The target is a DUF4426 domain-containing protein from Gammaproteobacteria.

Target sequence: MRKLSLMLKGVMILAVFLMQPAQAEQKKTLGNWDIHYIAFNSTFLTPDVARAANLSRNKTNAIINISVLDSQSQQAQQVVISGIARNLLGQQRELTFREIKDGDAIYYIAVMPFRNEEQFRFSLDIRQGNQRQQLNFDQKLYTE

Starting minibinder: MSKVEKIKKYLAKYDDPKGYEKLKQLLKELLPEYSDEEIDEMIKPSNTFSGHIKLVFKIQQKQ

In silico complex, binder last:
Amino acid sequence: MRKLSLMLKGVMILAVFLMQPAQAEQKKTLGNWDIHYIAFNSTFLTPDVARAANLSRNKTNAIINISVLDSQSQQAQQVVISGIARNLLGQQRELTFREIKDGDAIYYIAVMPFRNEEQFRFSLDIRQGNQRQQLNFDQKLYTE
Amino acid sequence: MSKVEKIKKYLAKYDDPKGYEKLKQLLKELLPEYSDEEIDEMIKPSNTFSGHIKLVFKIQQKQ
């Protein structure tokens, strides 16, 4: 009876640990990389941040921001990124990424026009030497 | 006007002291899990690009 009660308490503790809260940021671990990604309306940037990044704030332009870290060292990786965004109608846009360095951090930024409430599937190819990974994610975007 | 929409409006007016105070008030309402000091750190003028992106993620999660 006591051994069964201890086993039930052990199971409940494990179940609580498995019910961890959702991650605070979007990240996928692919191969040896932790890839952080976000797509958002450019008007979320302040004028100063947009200027520093050589970006324009526009209600109908989205920013796609990617950063790639080595999973073990957490060191920022310099990579080549290419890919597309596809909406629910199958309309496709090719994305052009440029690199931004911010101290030891490295970011890849693309700008894309969108319409209010448009849903996109992003499909990105990320390469460094012989290492290659495919990143897919979805984002719905709002002009207001 | 939604709370997120108002926040984006005041992000454009960041350098106005009245705009800063309104932005802070709206963020405290949107993100009640964060203290007053944590909100100040998120919106301080010296924030880097990476610091600002973390704020954008938190706001967008509420949209």

All structures and binding effects described here are computational predictions, not laboratory measurements.

## Step 1: K8H

Binder K8, in helix 1, lies against target T43 and F44 and hydrogen-bonds to the backbone of target E144. Histidine here is predicted to weaken binding greatly. It touches target N41, T43, F44 and E144, with its hydrogen bond now going to T43. A short, rigid ring may fit less well than a flexible chain.

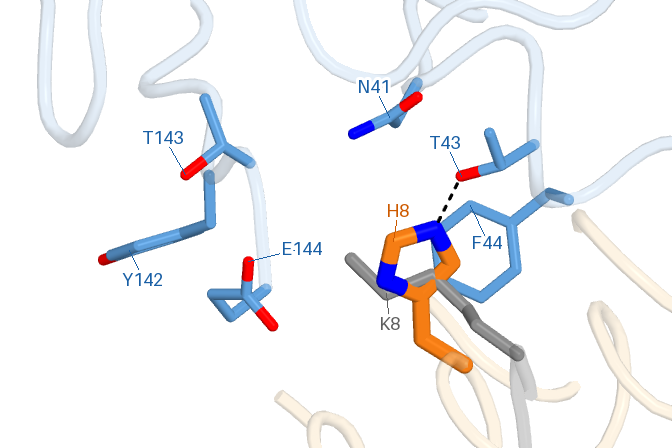
K8H, with the old side chain in gray, the new one in orange, and target residues including T43, F44 and E144 in blue. In every panel, a dashed line is a polar contact in that particular model; the discussion ignores those that don't recur across predictions.

## Step 2: H52Y and Q60E

In binder helix 4, H52 bonds to the target's F44 backbone and touches L45 and V49, while Q60 bonds to the target's A39 backbone and touches F40. The double mutant ranks far lower. It has no reliably predicted pose, so there are no contacts to interpret, and neither mutation can be singled out.

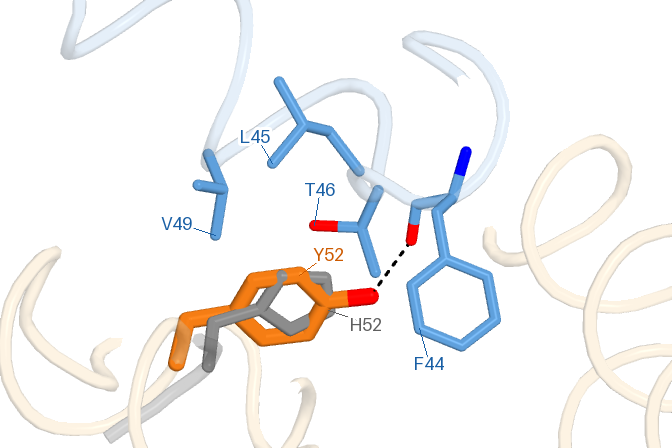
H52Y with target F44, L45, T46 and V49.

## Step 3: Q61A

Q61, near the end of binder helix 4, makes no consistent target contact. Alanine is expected to hurt. It makes none either, though contacts shift elsewhere: binder Q60 leaves target F40, and binder Q63 leaves target Y142. Nothing at the mutated position explains the result.

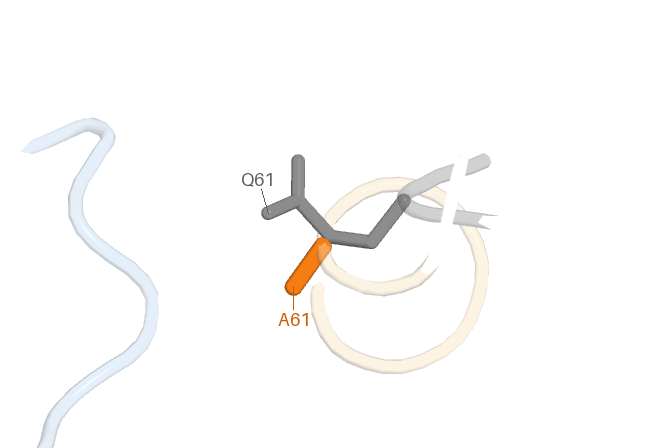
Q61A, with no target residue close enough to draw.

## Step 4: N47S and F57S

Binder N47, in helix 3, has no steady partner, whereas F57, in helix 4, rests on target A24, E25, Q26 and I38. The predicted effect is positive, and the pair enters the template.

S47 only grazes target V49, and S57 only grazes target A24, Q26 and I38. Elsewhere, binder Y14 gains a hydrogen bond to target D48, and binder H52 gains one to the target's T46 backbone. Removing the bulky ring may let the binder settle differently, but neither mutation is tested alone.

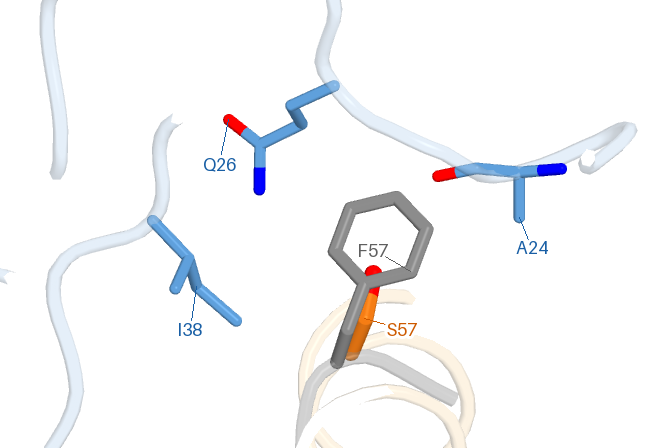
F57S near target A24, Q26 and I38, with the old binder laid onto the new pose.

## Step 5: F49L and S50T

In binder helix 4, F49 spans target V49, A53, N65, Y107 and I109, and its neighbour S50 hydrogen-bonds to target Y107. Together these mutations are predicted to weaken binding sharply. Leucine reaches only target Y107, while threonine keeps the bond to it and adds bonds to target D102. The likeliest cost is the ring's broad packing, although the two effects are not separated.

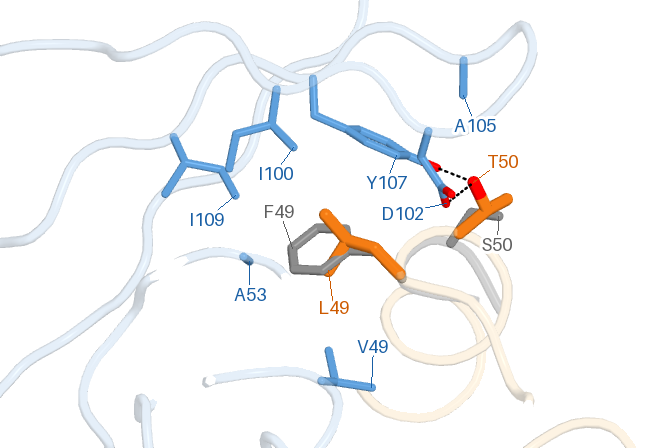
F49L and S50T among target residues including V49, D102, Y107 and I109.

## Step 6: L11D

L11, in binder helix 1, leans on target F44. With aspartate the design ranks far lower. D11 forms a salt bridge with target R57 but gives up F44, and binder Y14 loses its bond to target D48. An ion pair is probably poor compensation for uncovering an aromatic side chain.

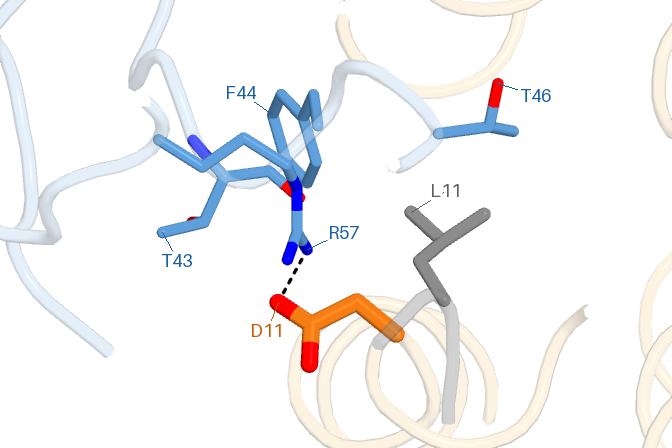
L11D with target T43, F44, T46 and R57.

## Step 7: H52N

Binder H52 now bonds to the backbone of target F44 and T46 and packs against L45, T46 and V49. Asparagine is predicted to strengthen binding and is carried forward.

It keeps both backbone partners, and the backbone of binder S46 gains a bond to target T46, as does that of binder K8 to target R57. The compact amide, both a donor and an acceptor, probably satisfies the same groups while allowing a closer fit.

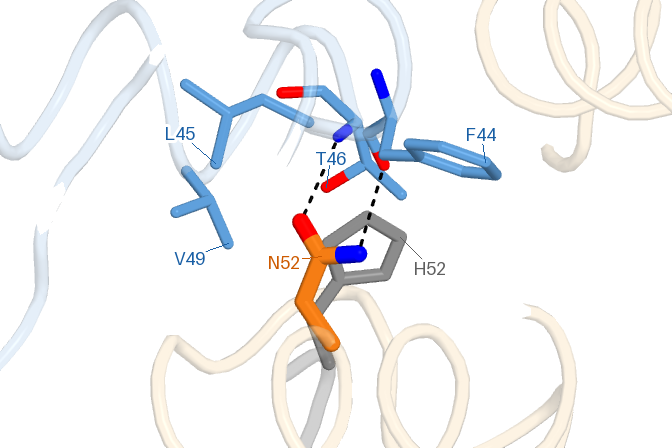
H52N beside target F44, L45, T46 and V49.

## Step 8: P45G

Binder P45 sits in helix 3 without any lasting target contact. The glycine variant ranks higher and becomes the template. G45 has no steady contact either, while binder K8 gains a bond to the target's T143 backbone and binder Y14 leaves target P47. Removing proline may relax the helix, but the contacts offer no clear explanation.

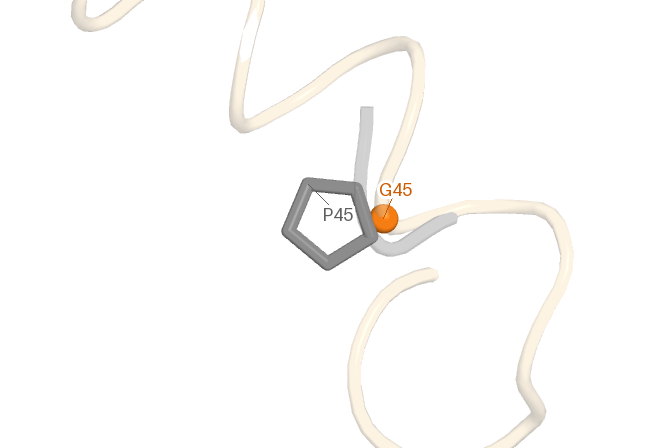
P45G, with no target residue near enough to show.

## Step 9: N52D

The amide of binder N52 engages the backbone of target F44 and T46. Swapping it for a carboxylate has a strongly negative predicted effect. D52 still bonds to target T46 but loses F44. Aspartate has nearly the same shape but no side-chain donor, which suggests that the site needs one and may also resist burying a charge.

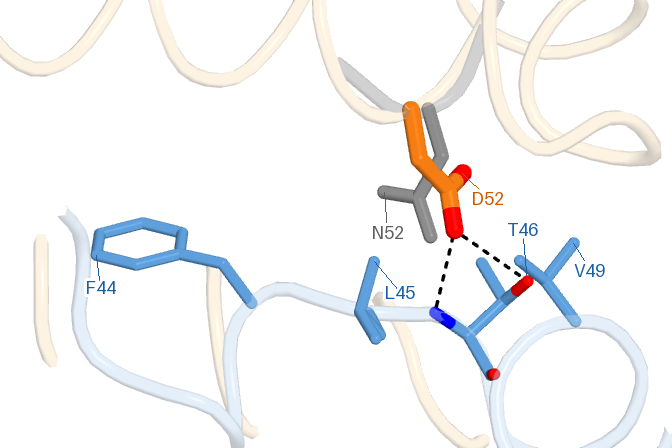
N52D with target F44, L45, T46 and V49.

## Step 10: N52Q

This mutation lengthens binder N52, the link to target F44 and T46, by one carbon. It is expected to hurt badly. Q52 bonds to target T46 but not F44, and binder L11 also comes off F44. An amide alone seems insufficient unless it is held at a suitable distance.

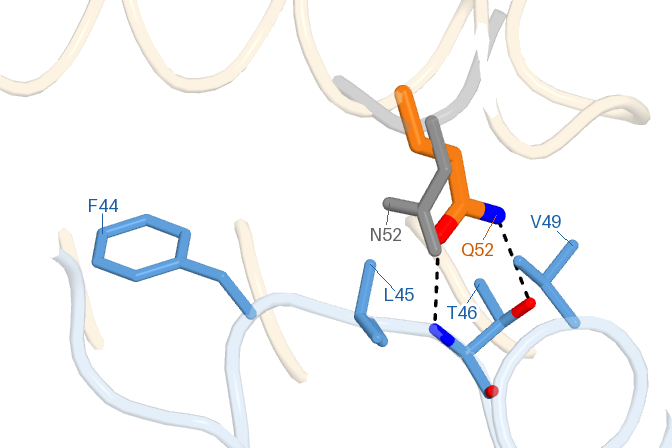
N52Q with target F44, L45, T46 and V49.

## Step 11: A12F and N52H

Binder A12, in helix 1, just brushes target P47 and R57, while binder N52 holds the target's F44 and T46 backbone. The pair ranks far below the template. F12 lies on target T46 and P47, and H52 retains both backbone bonds, but binder K8 loses its bonds to target R57 and T143. Reversing step 7 plausibly accounts for part of the drop, and the new ring may also crowd binder Y14, which leaves target T46.

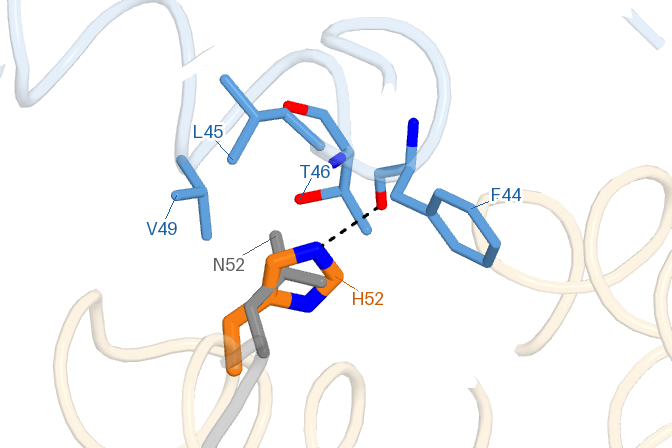
N52H beside target F44, L45, T46 and V49.

## Step 12: E5N

Binder E5, in helix 1, touches target E144, putting like charges together. Asparagine leaves predicted binding about the same and is not kept. N5 removes the repulsion and bonds to the target's E144 backbone, but binder K8 loses its own bond there, so the changes may cancel.

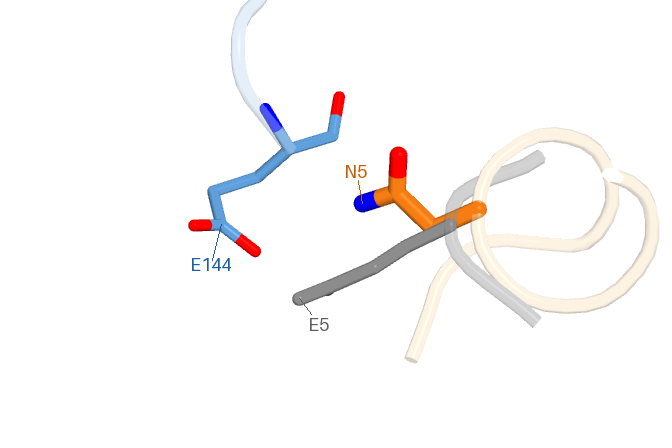
E5N next to target E144.

## Step 13: L11I and N52D

Binder L11 covers target F44, and binder N52 bonds to the backbone of target F44 and T46. Mutating both is predicted to weaken binding greatly. I11 keeps target F44 and adds T46, while D52 again misses the F44 backbone. Given step 9, aspartate could explain the whole loss, so this says little about isoleucine.

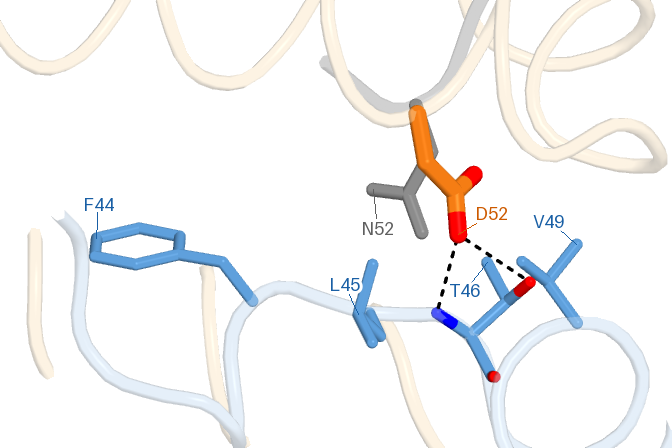
N52D near target F44, L45, T46 and V49.

## Step 14: V56T

V56, in binder helix 4, nestles against target I38, F40 and F44. Threonine ranks about level, and the template keeps valine. T56 loses target I38 but holds both phenylalanines, probably because its branched shape resembles valine's.

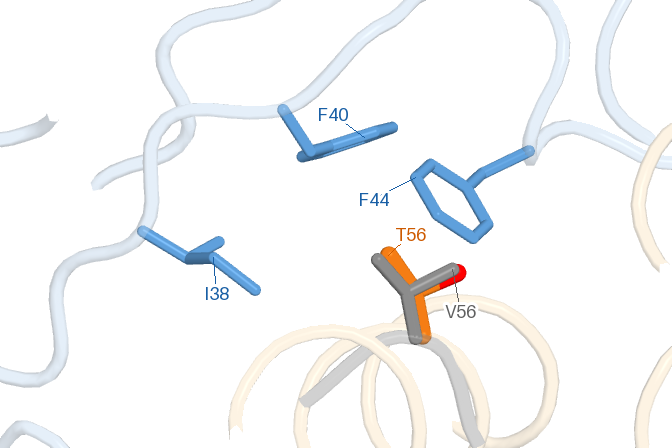
V56T with target I38, F40 and F44.

## Step 15: N52I

Here a hydrocarbon replaces the binder amide that bonds to target F44 and T46. The predicted effect is negative. I52 packs against target L45, T46 and V49 with no hydrogen bonds. The penalty is smaller than for aspartate or glutamine, perhaps because a nonpolar group is cheaper to bury than a poorly matched polar one.

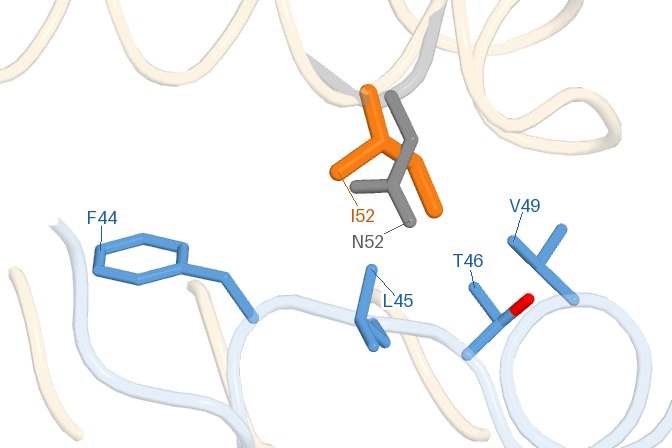
N52I with target F44, L45, T46 and V49.

## Step 16: Y14K and D15H

In the loop after binder helix 1, Y14 rests on target T46 and D48 and hydrogen-bonds to the latter; binder D15 has no steady contact. The double mutant ranks lower. K14 retains only target T46, and H15 takes over bonding to target D48. That bond may not make up for the tyrosine's packing, though either mutation could contribute.

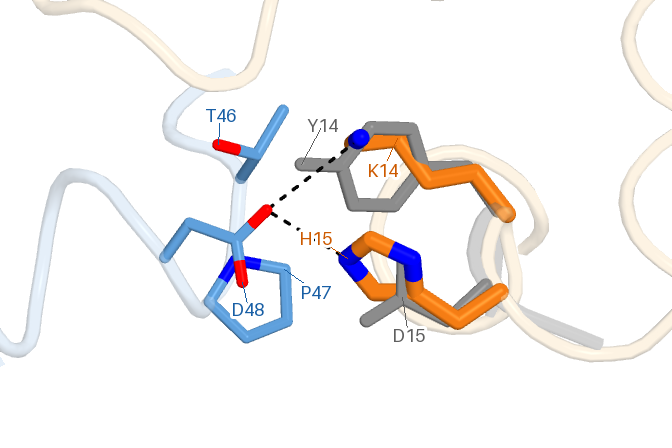
Y14K and D15H with target T46, P47 and D48.

## Step 17: D15R and Q61T

Binder D15 lacks a regular partner, and binder Q61 only skims target A24. The pair is expected to make little difference, so the template stands. R15 forms a salt bridge with target D48, while T61 has no steady contact. The bridge may be too exposed to add much, or the mutations may offset each other.

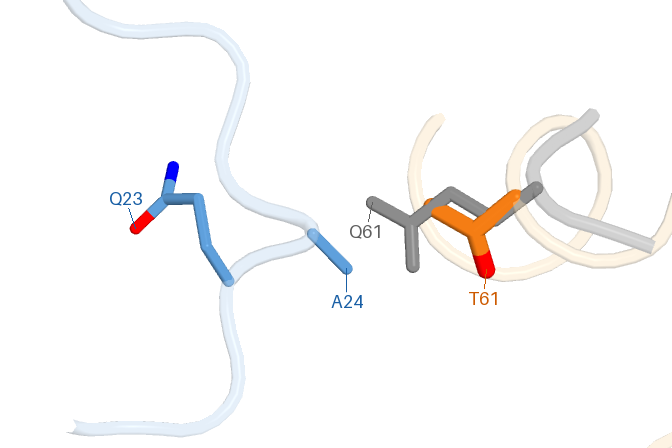
Q61T near target Q23 and A24.

## Step 18: K8M

Binder K8 lies along target T43 and F44, bonds to the backbone of target T143 and E144, and meets target R57 through its own backbone. The predicted effect of methionine is neutral, and lysine stays. M8 keeps the packing and the R57 bond and adds target N41, but loses the bonds to T143 and E144. Alongside histidine's result on the earlier template, this suggests that a long, flexible chain matters more than its charged tip.

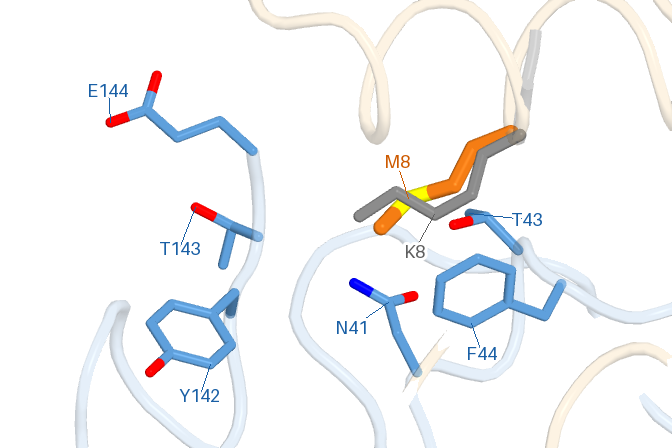
K8M among target residues including N41, T43, F44 and E144.

## Step 19: V56I

Binder V56, against target I38, F40 and F44, is enlarged by one carbon. The ranking hardly moves, and the mutation is not adopted. I56 touches the same residues, so the site appears to accept the extra bulk without rewarding it.

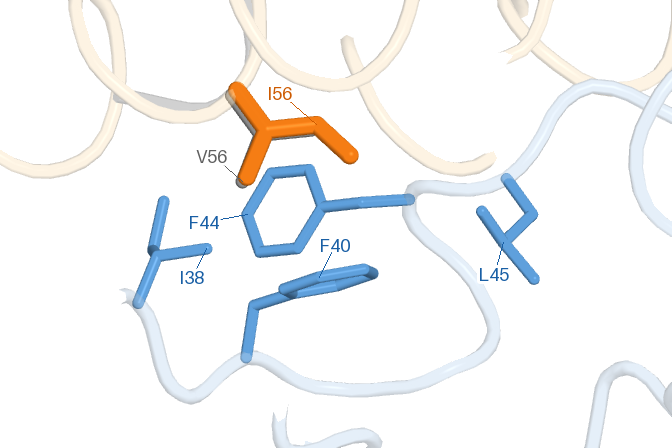
V56I with target I38, F40, F44 and L45.

## What the target wants

The best design is the template from step 8, carrying P45G, N47S, H52N and F57S. It ranks far higher than the start, and its interface is confidently predicted.

Final sequence: MSKVEKIKKYLAKYDDPKGYEKLKQLLKELLPEYSDEEIDEMIKGSSTFSGNIKLVSKIQQKQ

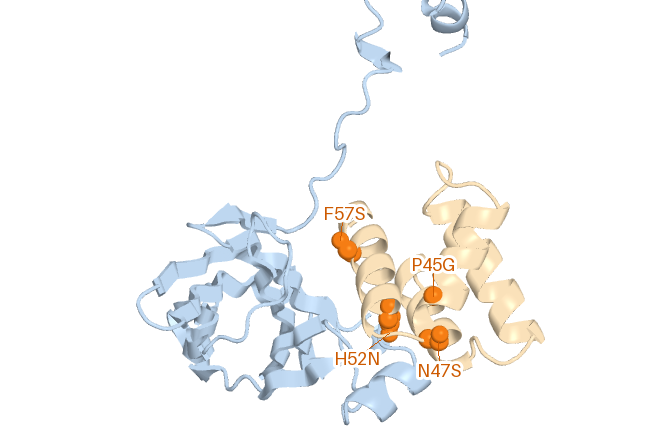
The final complex, with the target in pale blue, the binder in pale orange and the side chains that differ from the start as orange spheres.

The predictions favor a binder that covers target F40 and F44 with nonpolar groups and hydrogen-bonds to the backbone of target F44 and T46. Asparagine at binder position 52 does the bonding best. Histidine and isoleucine rank lower, and aspartate and glutamine far lower.

Binder V4, L11, V56 and I59 surround target F44, while binder I53 and Q60 cover target F40. Position 11 appears to need a hydrophobic side chain rather than an acid, position 56 accepts valine, threonine or isoleucine, and position 8 suits lysine or methionine rather than histidine.

On the evidence of paired mutations only, the predictions also favor keeping the aromatic binder residues F49 and Y14, and using serine at 47 and 57. Glycine is preferred to proline at binder position 45, and glutamine to alanine at 61, for unclear reasons. The main thing to avoid is trading central packing or backbone bonds for peripheral polar contacts: neither variant with a new salt bridge is predicted to strengthen binding.